Side-chain swaps in a nanobody against a bacterial helix-turn-helix transcriptional regulator

The target was a bacterial helix-turn-helix transcriptional regulator.

Target sequence: MDFPRAVKDVREKLGLSQEDLARAINVSFATINRWENGKTKPNKMALGVFNDFCRKNRLNPYKEEGPCDATR

Starting nanobody, numbered sequentially along the chain: EVQLQASGGGFVQPGGSLRLSCAASGAPVSNLHMGWFRQAPGKEREFVSAITSGGSGNHYYADSVKGRFTISRDNSKNTVYLQMNSLRAEDTATYYCAWTSRNGPGEDDLYWGQGTQVTVSS

The predicted pose of the binder on its target:
Amino acid sequence: MDFPRAVKDVREKLGLSQEDLARAINVSFATINRWENGKTKPNKMALGVFNDFCRKNRLNPYKEEGPCDATR
Amino acid sequence: EVQLQASGGGFVQPGGSLRLSCAASGAPVSNLHMGWFRQAPGKEREFVSAITSGGSGNHYYADSVKGRFTISRDNSKNTVYLQMNSLRAEDTATYYCAWTSRNGPGEDDLYWGQGTQVTVSS
């Protein structure tokens, strides 16, 4: 799963708007929007933050299958 | 302009502890997303930990260091710390402090300080 789809999938599974997700991981709304639309590639820090956010919300890519498996 | 100075590396035996410091100039650390990365010889630089901008900030960790490392920030000293406990040989690397802004976390918005060496004896 590519990053834009992973961001949207995780956000929707948690019932979050783009603004809600932006607030949760402390980035701008515009950043979330650009990520989901494939307009900006995330830097290594953004990837690390996003991956840990997924794990904290039980969307953890443990064993065999997971919603954030692009990080493993 | 923002500049970062990492320090606190050294030689330590397995099971030991070190605290790394990343002193910033040019902006308050509370306005920056800051983090630690590490690079062992022949490997790519990998994410270790991050603290986001704002009040107390949110804290994030790579799976490999979770429970052993703690990131923190002291706004009065404009410094971010990485407390490393229960060190292992695989933690041996050059550690880099980095920052990015809240509004532009793309590939070109990650800025690095100089590294500090951590060596865990093997």

All structures and binding outcomes below were computed, and none was measured in an experiment.

(1) The first candidate carried Thr100→Ile in the nanobody's CDR3 loop, where threonine hydrogen-bonded to target Asn43 and lay against target Met45. The swap gave a predicted loss, and the starting design remained the template. Isoleucine kept the methionine contact but had no hydroxyl for the hydrogen bond, which probably cost more than a new contact between binder Tyr60 and target Phe53 returned.

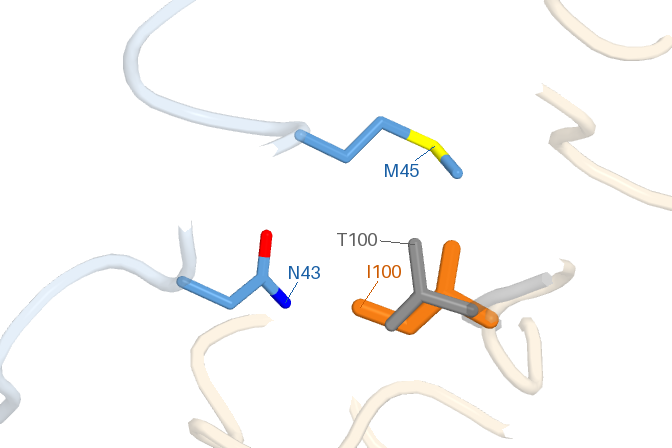
Thr100→Ile beside target Asn43 and Met45, with the old side chain in gray, the new one in orange and target residues in blue. Here and below, any dashes link polar atoms that lie close in one sampled model; the text follows the consensus of the predictions, so the two can differ.

(2) Gly106→Asp added a side chain at a CDR3 position that had met target Asn43 only through a backbone hydrogen bond. A predicted gain made this candidate the template. Aspartate kept that bond, formed a salt bridge with target Arg34, and hydrogen-bonded to target Trp35 and Thr40, also resting against the latter. Neighboring binder Pro105 gained contacts with target Val27 and Asn43. The short carboxylate appeared well matched to a site offering a positive charge and several hydrogen-bond donors.

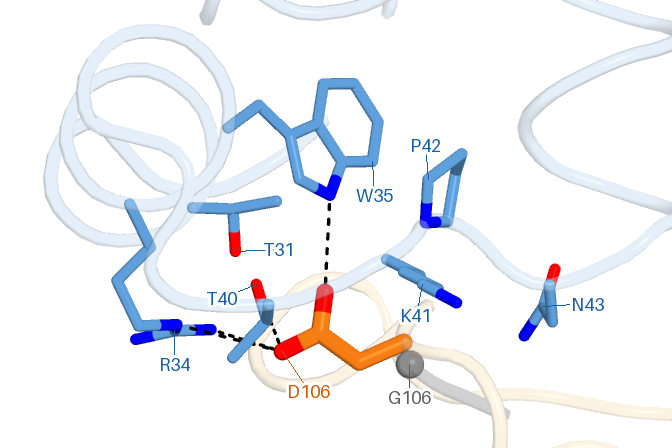
Gly106→Asp with target Arg34, Trp35, Thr40 and Asn43.

(3) Asn31→Asp altered a CDR1 residue that had no stable contact with the target. Predicted binding was essentially unchanged, and the swap was not kept. Aspartate found no partner either, so the added charge probably lay too far away to matter.

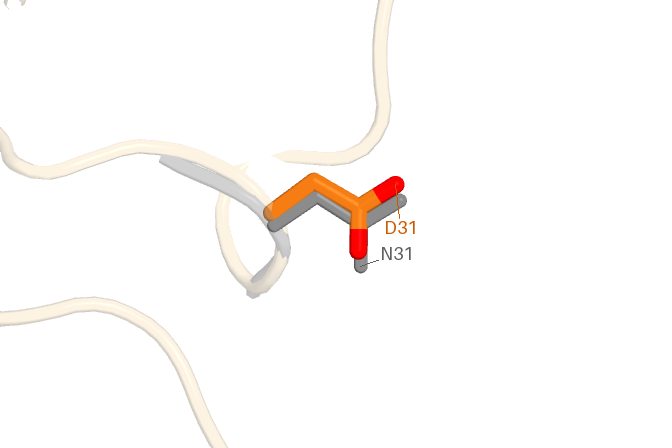
Asn31→Asp, with no target residue near enough to be drawn.

(4) Two CDR3 swaps came together, Thr100→Ser and Pro105→Ala. Threonine had touched target Asn43 and Met45, while proline had nestled against target Val27, Thr31 and Trp35 and bonded through its backbone to target Asn43. The prediction stayed about level, and the template was retained. Both new residues kept their hydrogen bonds, but of the packing only alanine's contact with target Trp35 survived. Binder Arg102 and Asn103 also lost bonds to target Asn26 and Arg34, respectively. The contacts did not explain why this thinner interface was tolerated.

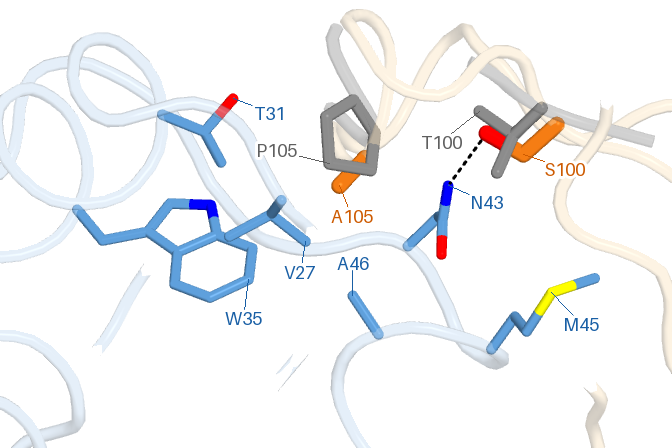
Thr100→Ser and Pro105→Ala with target Val27, Thr31, Trp35, Asn43 and Met45.

(5) Pro105→Ala was next made alone, removing the ring that lay against target Val27, Thr31 and Trp35. The result was a predicted loss, so proline stayed. Alanine kept a backbone bond to target Asn43 but none of the packing. Binder Thr100, Asp106 and Glu107 each lost a hydrogen bond, although new ones formed to target Ser28 and Lys44. Proline may both cover this patch and stiffen the loop, though candidate 4 showed that its removal was not always costly.

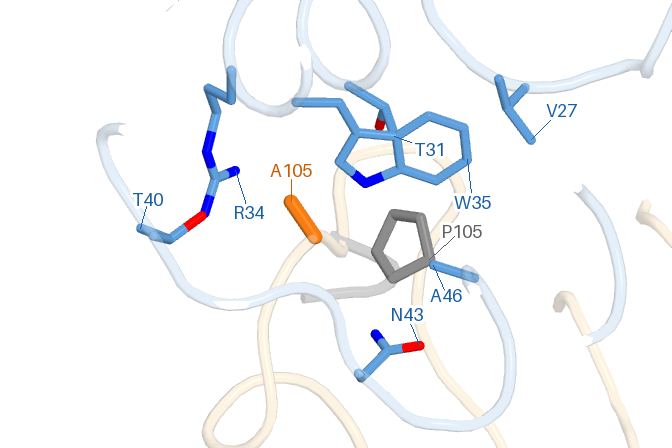
Pro105→Ala with target Val27, Thr31, Trp35 and Asn43.

(6) Pro28→Ser, at a CDR1 position without lasting target contact, was paired with Pro105→Ala at the patch around target Trp35. This candidate was dropped after a predicted loss. Ser28 made no contact, and Ala105 reached target Trp35 but not Val27 or Thr31. The salt bridge from binder Asp106 disappeared, as did hydrogen bonds from binder Tyr61 and Thr100. Given candidate 5, the change at position 105 was the likelier cause.

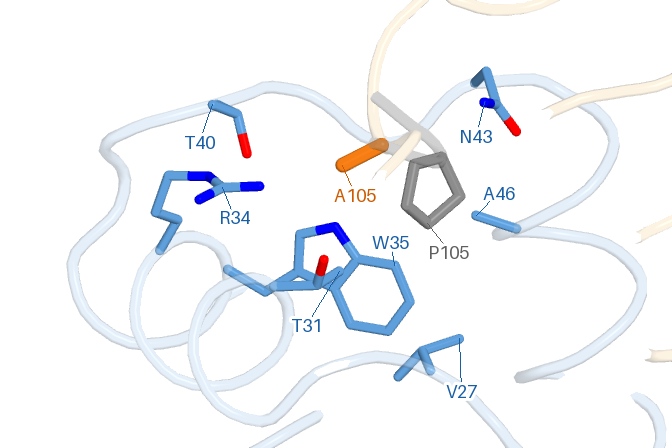
Pro105→Ala in candidate 6, with target Val27, Thr31, Arg34 and Trp35.

(7) Asn103→Asp placed a negative charge on a CDR3 residue whose backbone bonded to target Arg34. Neither a gain nor a loss was predicted, and the template stood. Aspartate only grazed target Ser28, Thr31 and Arg34 and formed no salt bridge. Mere proximity to the arginine was apparently not enough for an acid to help.

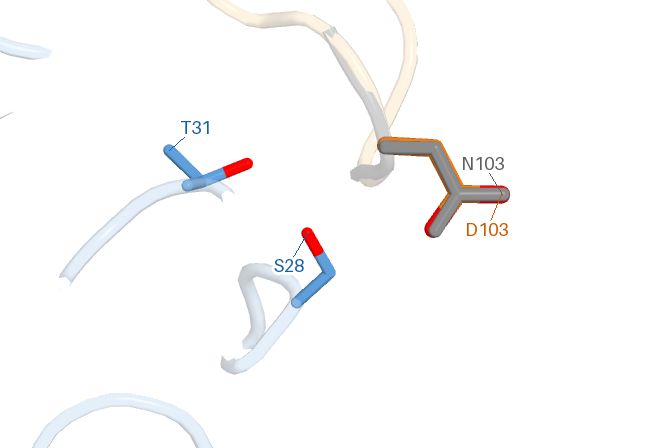
Asn103→Asp with target Ser28 and Thr31.

(8) Gly35→Asn in CDR1 and Ala50→Gly in CDR2 changed two residues beside target Met45, which glycine had brushed and alanine had pressed against. The predicted loss was large, and both swaps were discarded. The nanobody could no longer be placed reliably on the target, so new contacts could not be assigned. Asparagine may have crowded the methionine while glycine removed a nonpolar support, but the effects were not separated.

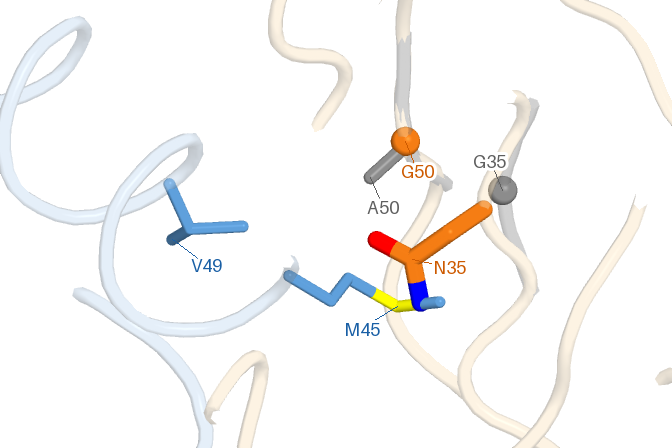
Gly35→Asn and Ala50→Gly laid onto the template's pose, with target Met45 and Val49.

(9) This candidate combined Gly35→Ile, Pro105→His and Glu107→Arg. Glycine had bordered target Met45, proline had covered the patch at target Trp35, and the CDR3 glutamate had lain along target Lys41, bonded backbone to backbone. A large predicted loss left the template in place. No dependable binding arrangement emerged. Added bulk near the methionine, removal of the proline ring and a positive charge beside the lysine were all plausible contributors.

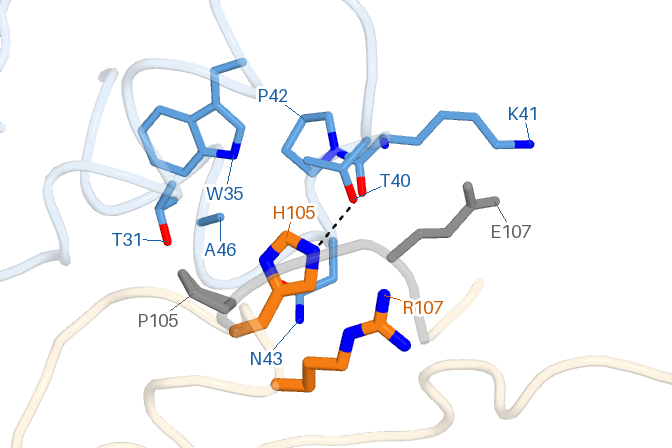
Pro105→His and Glu107→Arg with target Thr31, Trp35, Lys41 and Asn43.

(10) Ser56→Ile in CDR2 and Asp108→Gly in CDR3 replaced two residues with no persistent target contact. Together they produced a predicted gain and entered the template. Neither new residue engaged the target, but the backbone of binder Asp109 now bonded to target Asn43. Glycine may have let the loop settle into this arrangement, although neither swap was tested alone.

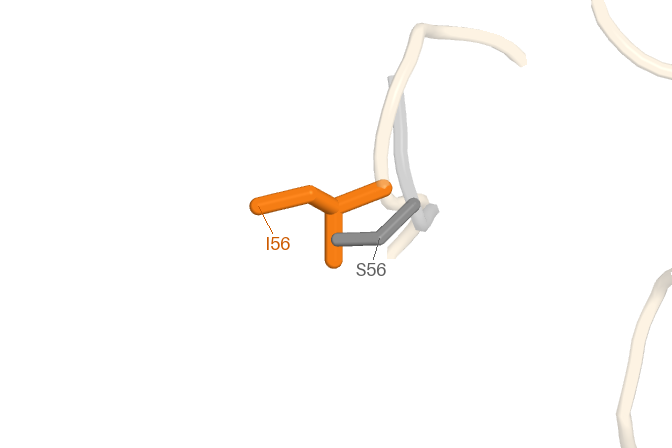
Ser56→Ile, with no target residue close enough to show.

(11) Thr52→Ile in CDR2 accompanied Gly104→Ser and Pro105→Ser in CDR3. Threonine had rested on target Asn26, glycine had skimmed target Thr31 and Arg34, and proline had covered target Val27, Thr31 and Trp35. The set was rejected on a predicted loss. Ile52 added a contact with target Val49, but Ser104 only brushed target Asn43, and Ser105 kept just the tryptophan among its packing partners. Binder His33, Asn58 and Thr100 also lost contacts, so the scattered losses probably outweighed the one nonpolar addition.

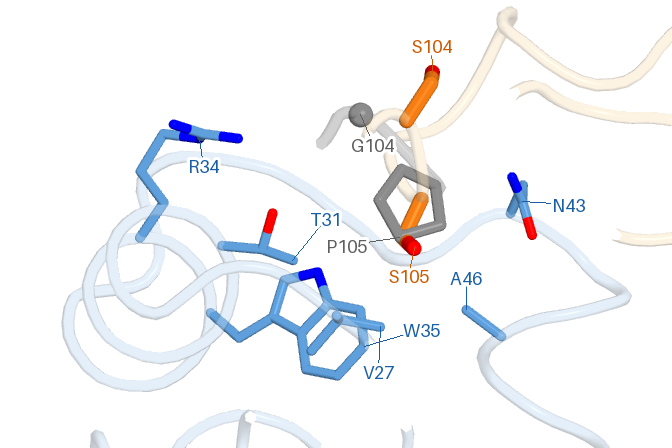
Gly104→Ser and Pro105→Ser with target Val27, Thr31, Arg34, Trp35 and Asn43.

(12) Gly35→Ala, at the edge of target Met45, was combined with Asp106→His, which replaced the carboxylate held by target Arg34, Trp35 and Thr40. A loss was predicted, and neither swap was kept. Alanine made fuller contact with the methionine, and binder Glu44 gained a salt bridge to target Lys44. However, histidine retained only the backbone bond to target Asn43, and binder His33 let go of target Asn26. Losing the aspartate's network was the likely liability, consistent with candidate 2, though alanine may have contributed.

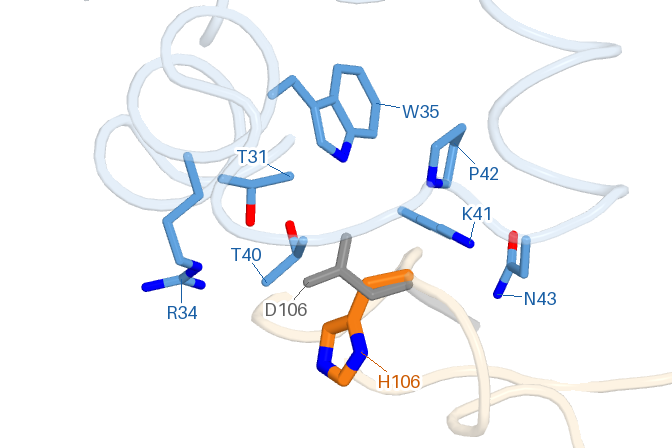
Asp106→His with target Arg34, Trp35, Thr40 and Asn43.

(13) Gly55→Ser and Asn58→Thr in CDR2 came with Asn103→Ser in CDR3. Gly55 had no regular partner, Asn58 bonded to the backbone of target Ala24, and the Asn103 backbone bonded to target Thr31 and Arg34. The candidate showed a predicted gain and became the template. Ser55 stayed clear of the target, Thr58 gave up the bond and only grazed target Lys56, and Ser103 kept both backbone bonds. These contacts did not account for the gain.

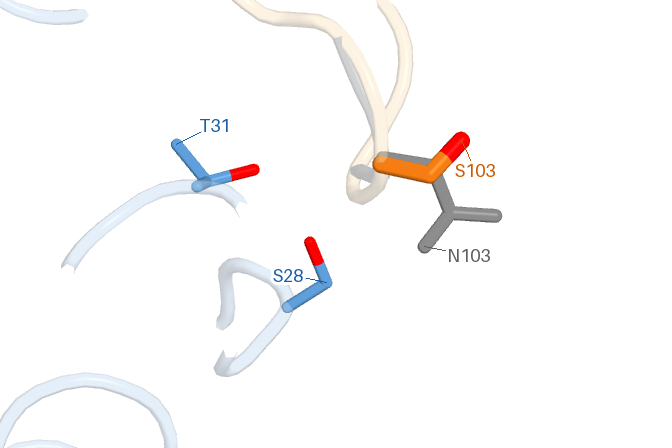
Asn103→Ser with target Ser28 and Thr31.

(14) His33→Gln in CDR1 was paired with Pro105→Asn. Histidine had leaned on target Asn26 and bonded to its backbone, while proline had sat against target Val27, Thr31 and Trp35. A large predicted loss ruled the pair out. Asn105 preserved proline's contacts, but Gln33 left target Asn26 for Met45. Binder Arg102 also lost its hold on target Asn26, and binder Ser103 its bond to target Arg34. Disruption around that asparagine, perhaps with a more flexible CDR3, could explain the result.

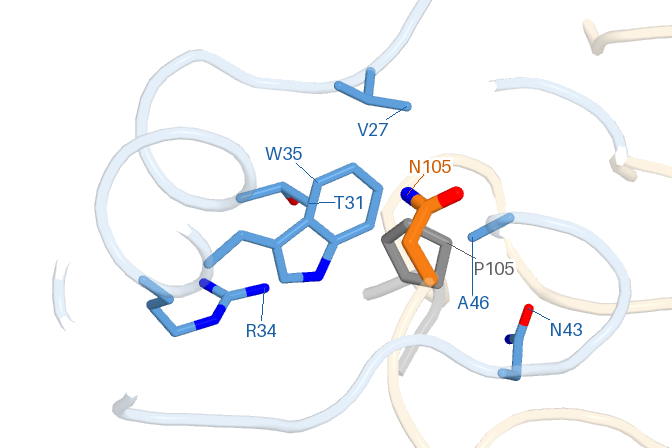
Pro105→Asn with target Val27, Thr31, Trp35 and Asn43.

(15) Ser53→His in CDR2 was made with Pro105→Val. Serine had bonded to target Asn26 through both backbone and side chain, and proline had occupied the patch at target Trp35. The template again stayed, as the predicted loss was large. His53 kept only the backbone bond, and Val105 traded target Val27 for Arg34. Despite new contacts from binder Thr52 and Tyr60, binder His33 lost target Asn26 and binder Phe47 lost target Met45. The bulkier histidine, the branched valine or both may have shifted the interface.

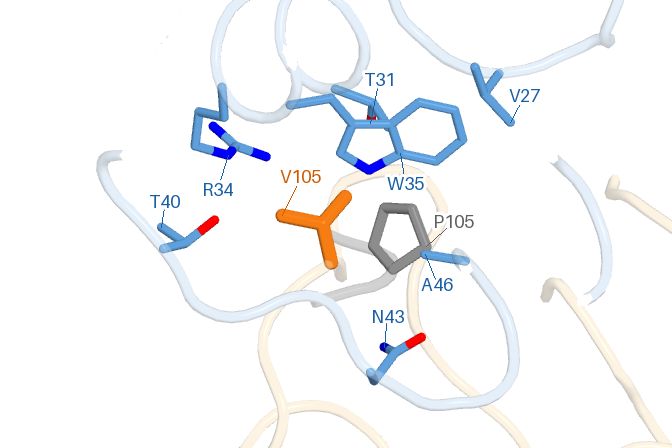
Pro105→Val with target Val27, Thr31, Arg34 and Trp35.

(16) Thr100→Ser alone removed a methyl group from the residue that spanned target Asn43 and Met45. It brought a predicted loss, and threonine was retained. Serine kept the hydrogen bond but no longer reached the methionine, and binder Asp106 lost its backbone bond to target Asn43. Alongside candidate 1, this suggested that both hydroxyl and methyl were useful, although the tolerance of serine in candidate 4 remained unexplained.

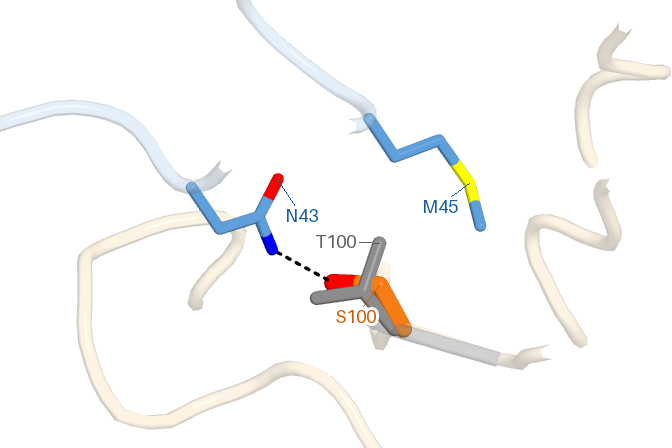
Thr100→Ser with target Asn43 and Met45.

The best design was candidate 13, with a large predicted gain over the start. It carried Gly55→Ser, Ser56→Ile, Asn58→Thr, Asn103→Ser, Gly106→Asp and Asp108→Gly.

Final sequence: EVQLQASGGGFVQPGGSLRLSCAASGAPVSNLHMGWFRQAPGKEREFVSAITSGSIGTHYYADSVKGRFTISRDNSKNTVYLQMNSLRAEDTATYYCAWTSRSGPDEGDLYWGQGTQVTVSS

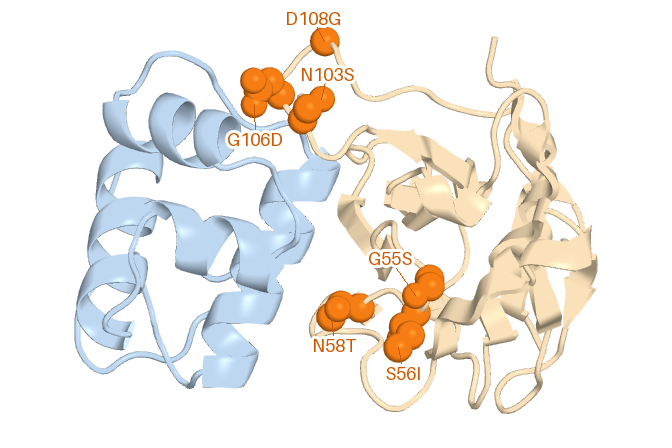
The final complex, with the target in pale blue, the nanobody in pale orange and side chains that differ from the start as orange spheres.

Overall, the predictions favored a binder that surrounded target Met45 with nonpolar surface from Phe37, Phe47, Ala50 and Leu110, while Tyr60 and Lys66 engaged target Asp52. In CDR3, they favored threonine at 100 to span target Asn43 and Met45, proline at 105 against target Trp35, and backbone bonds to target Asn43. A short acid at 106, facing target Arg34, Trp35 and Thr40, gave the only gain traced to a single swap. Target Asn26 was best served by the hydrogen-bonding side chains of binder His33, Ser53 and Arg102. The predictions generally argued against replacing Thr100 or Pro105 and, on the evidence of combined swaps only, against enlarging Gly35 or disturbing His33 and Ser53.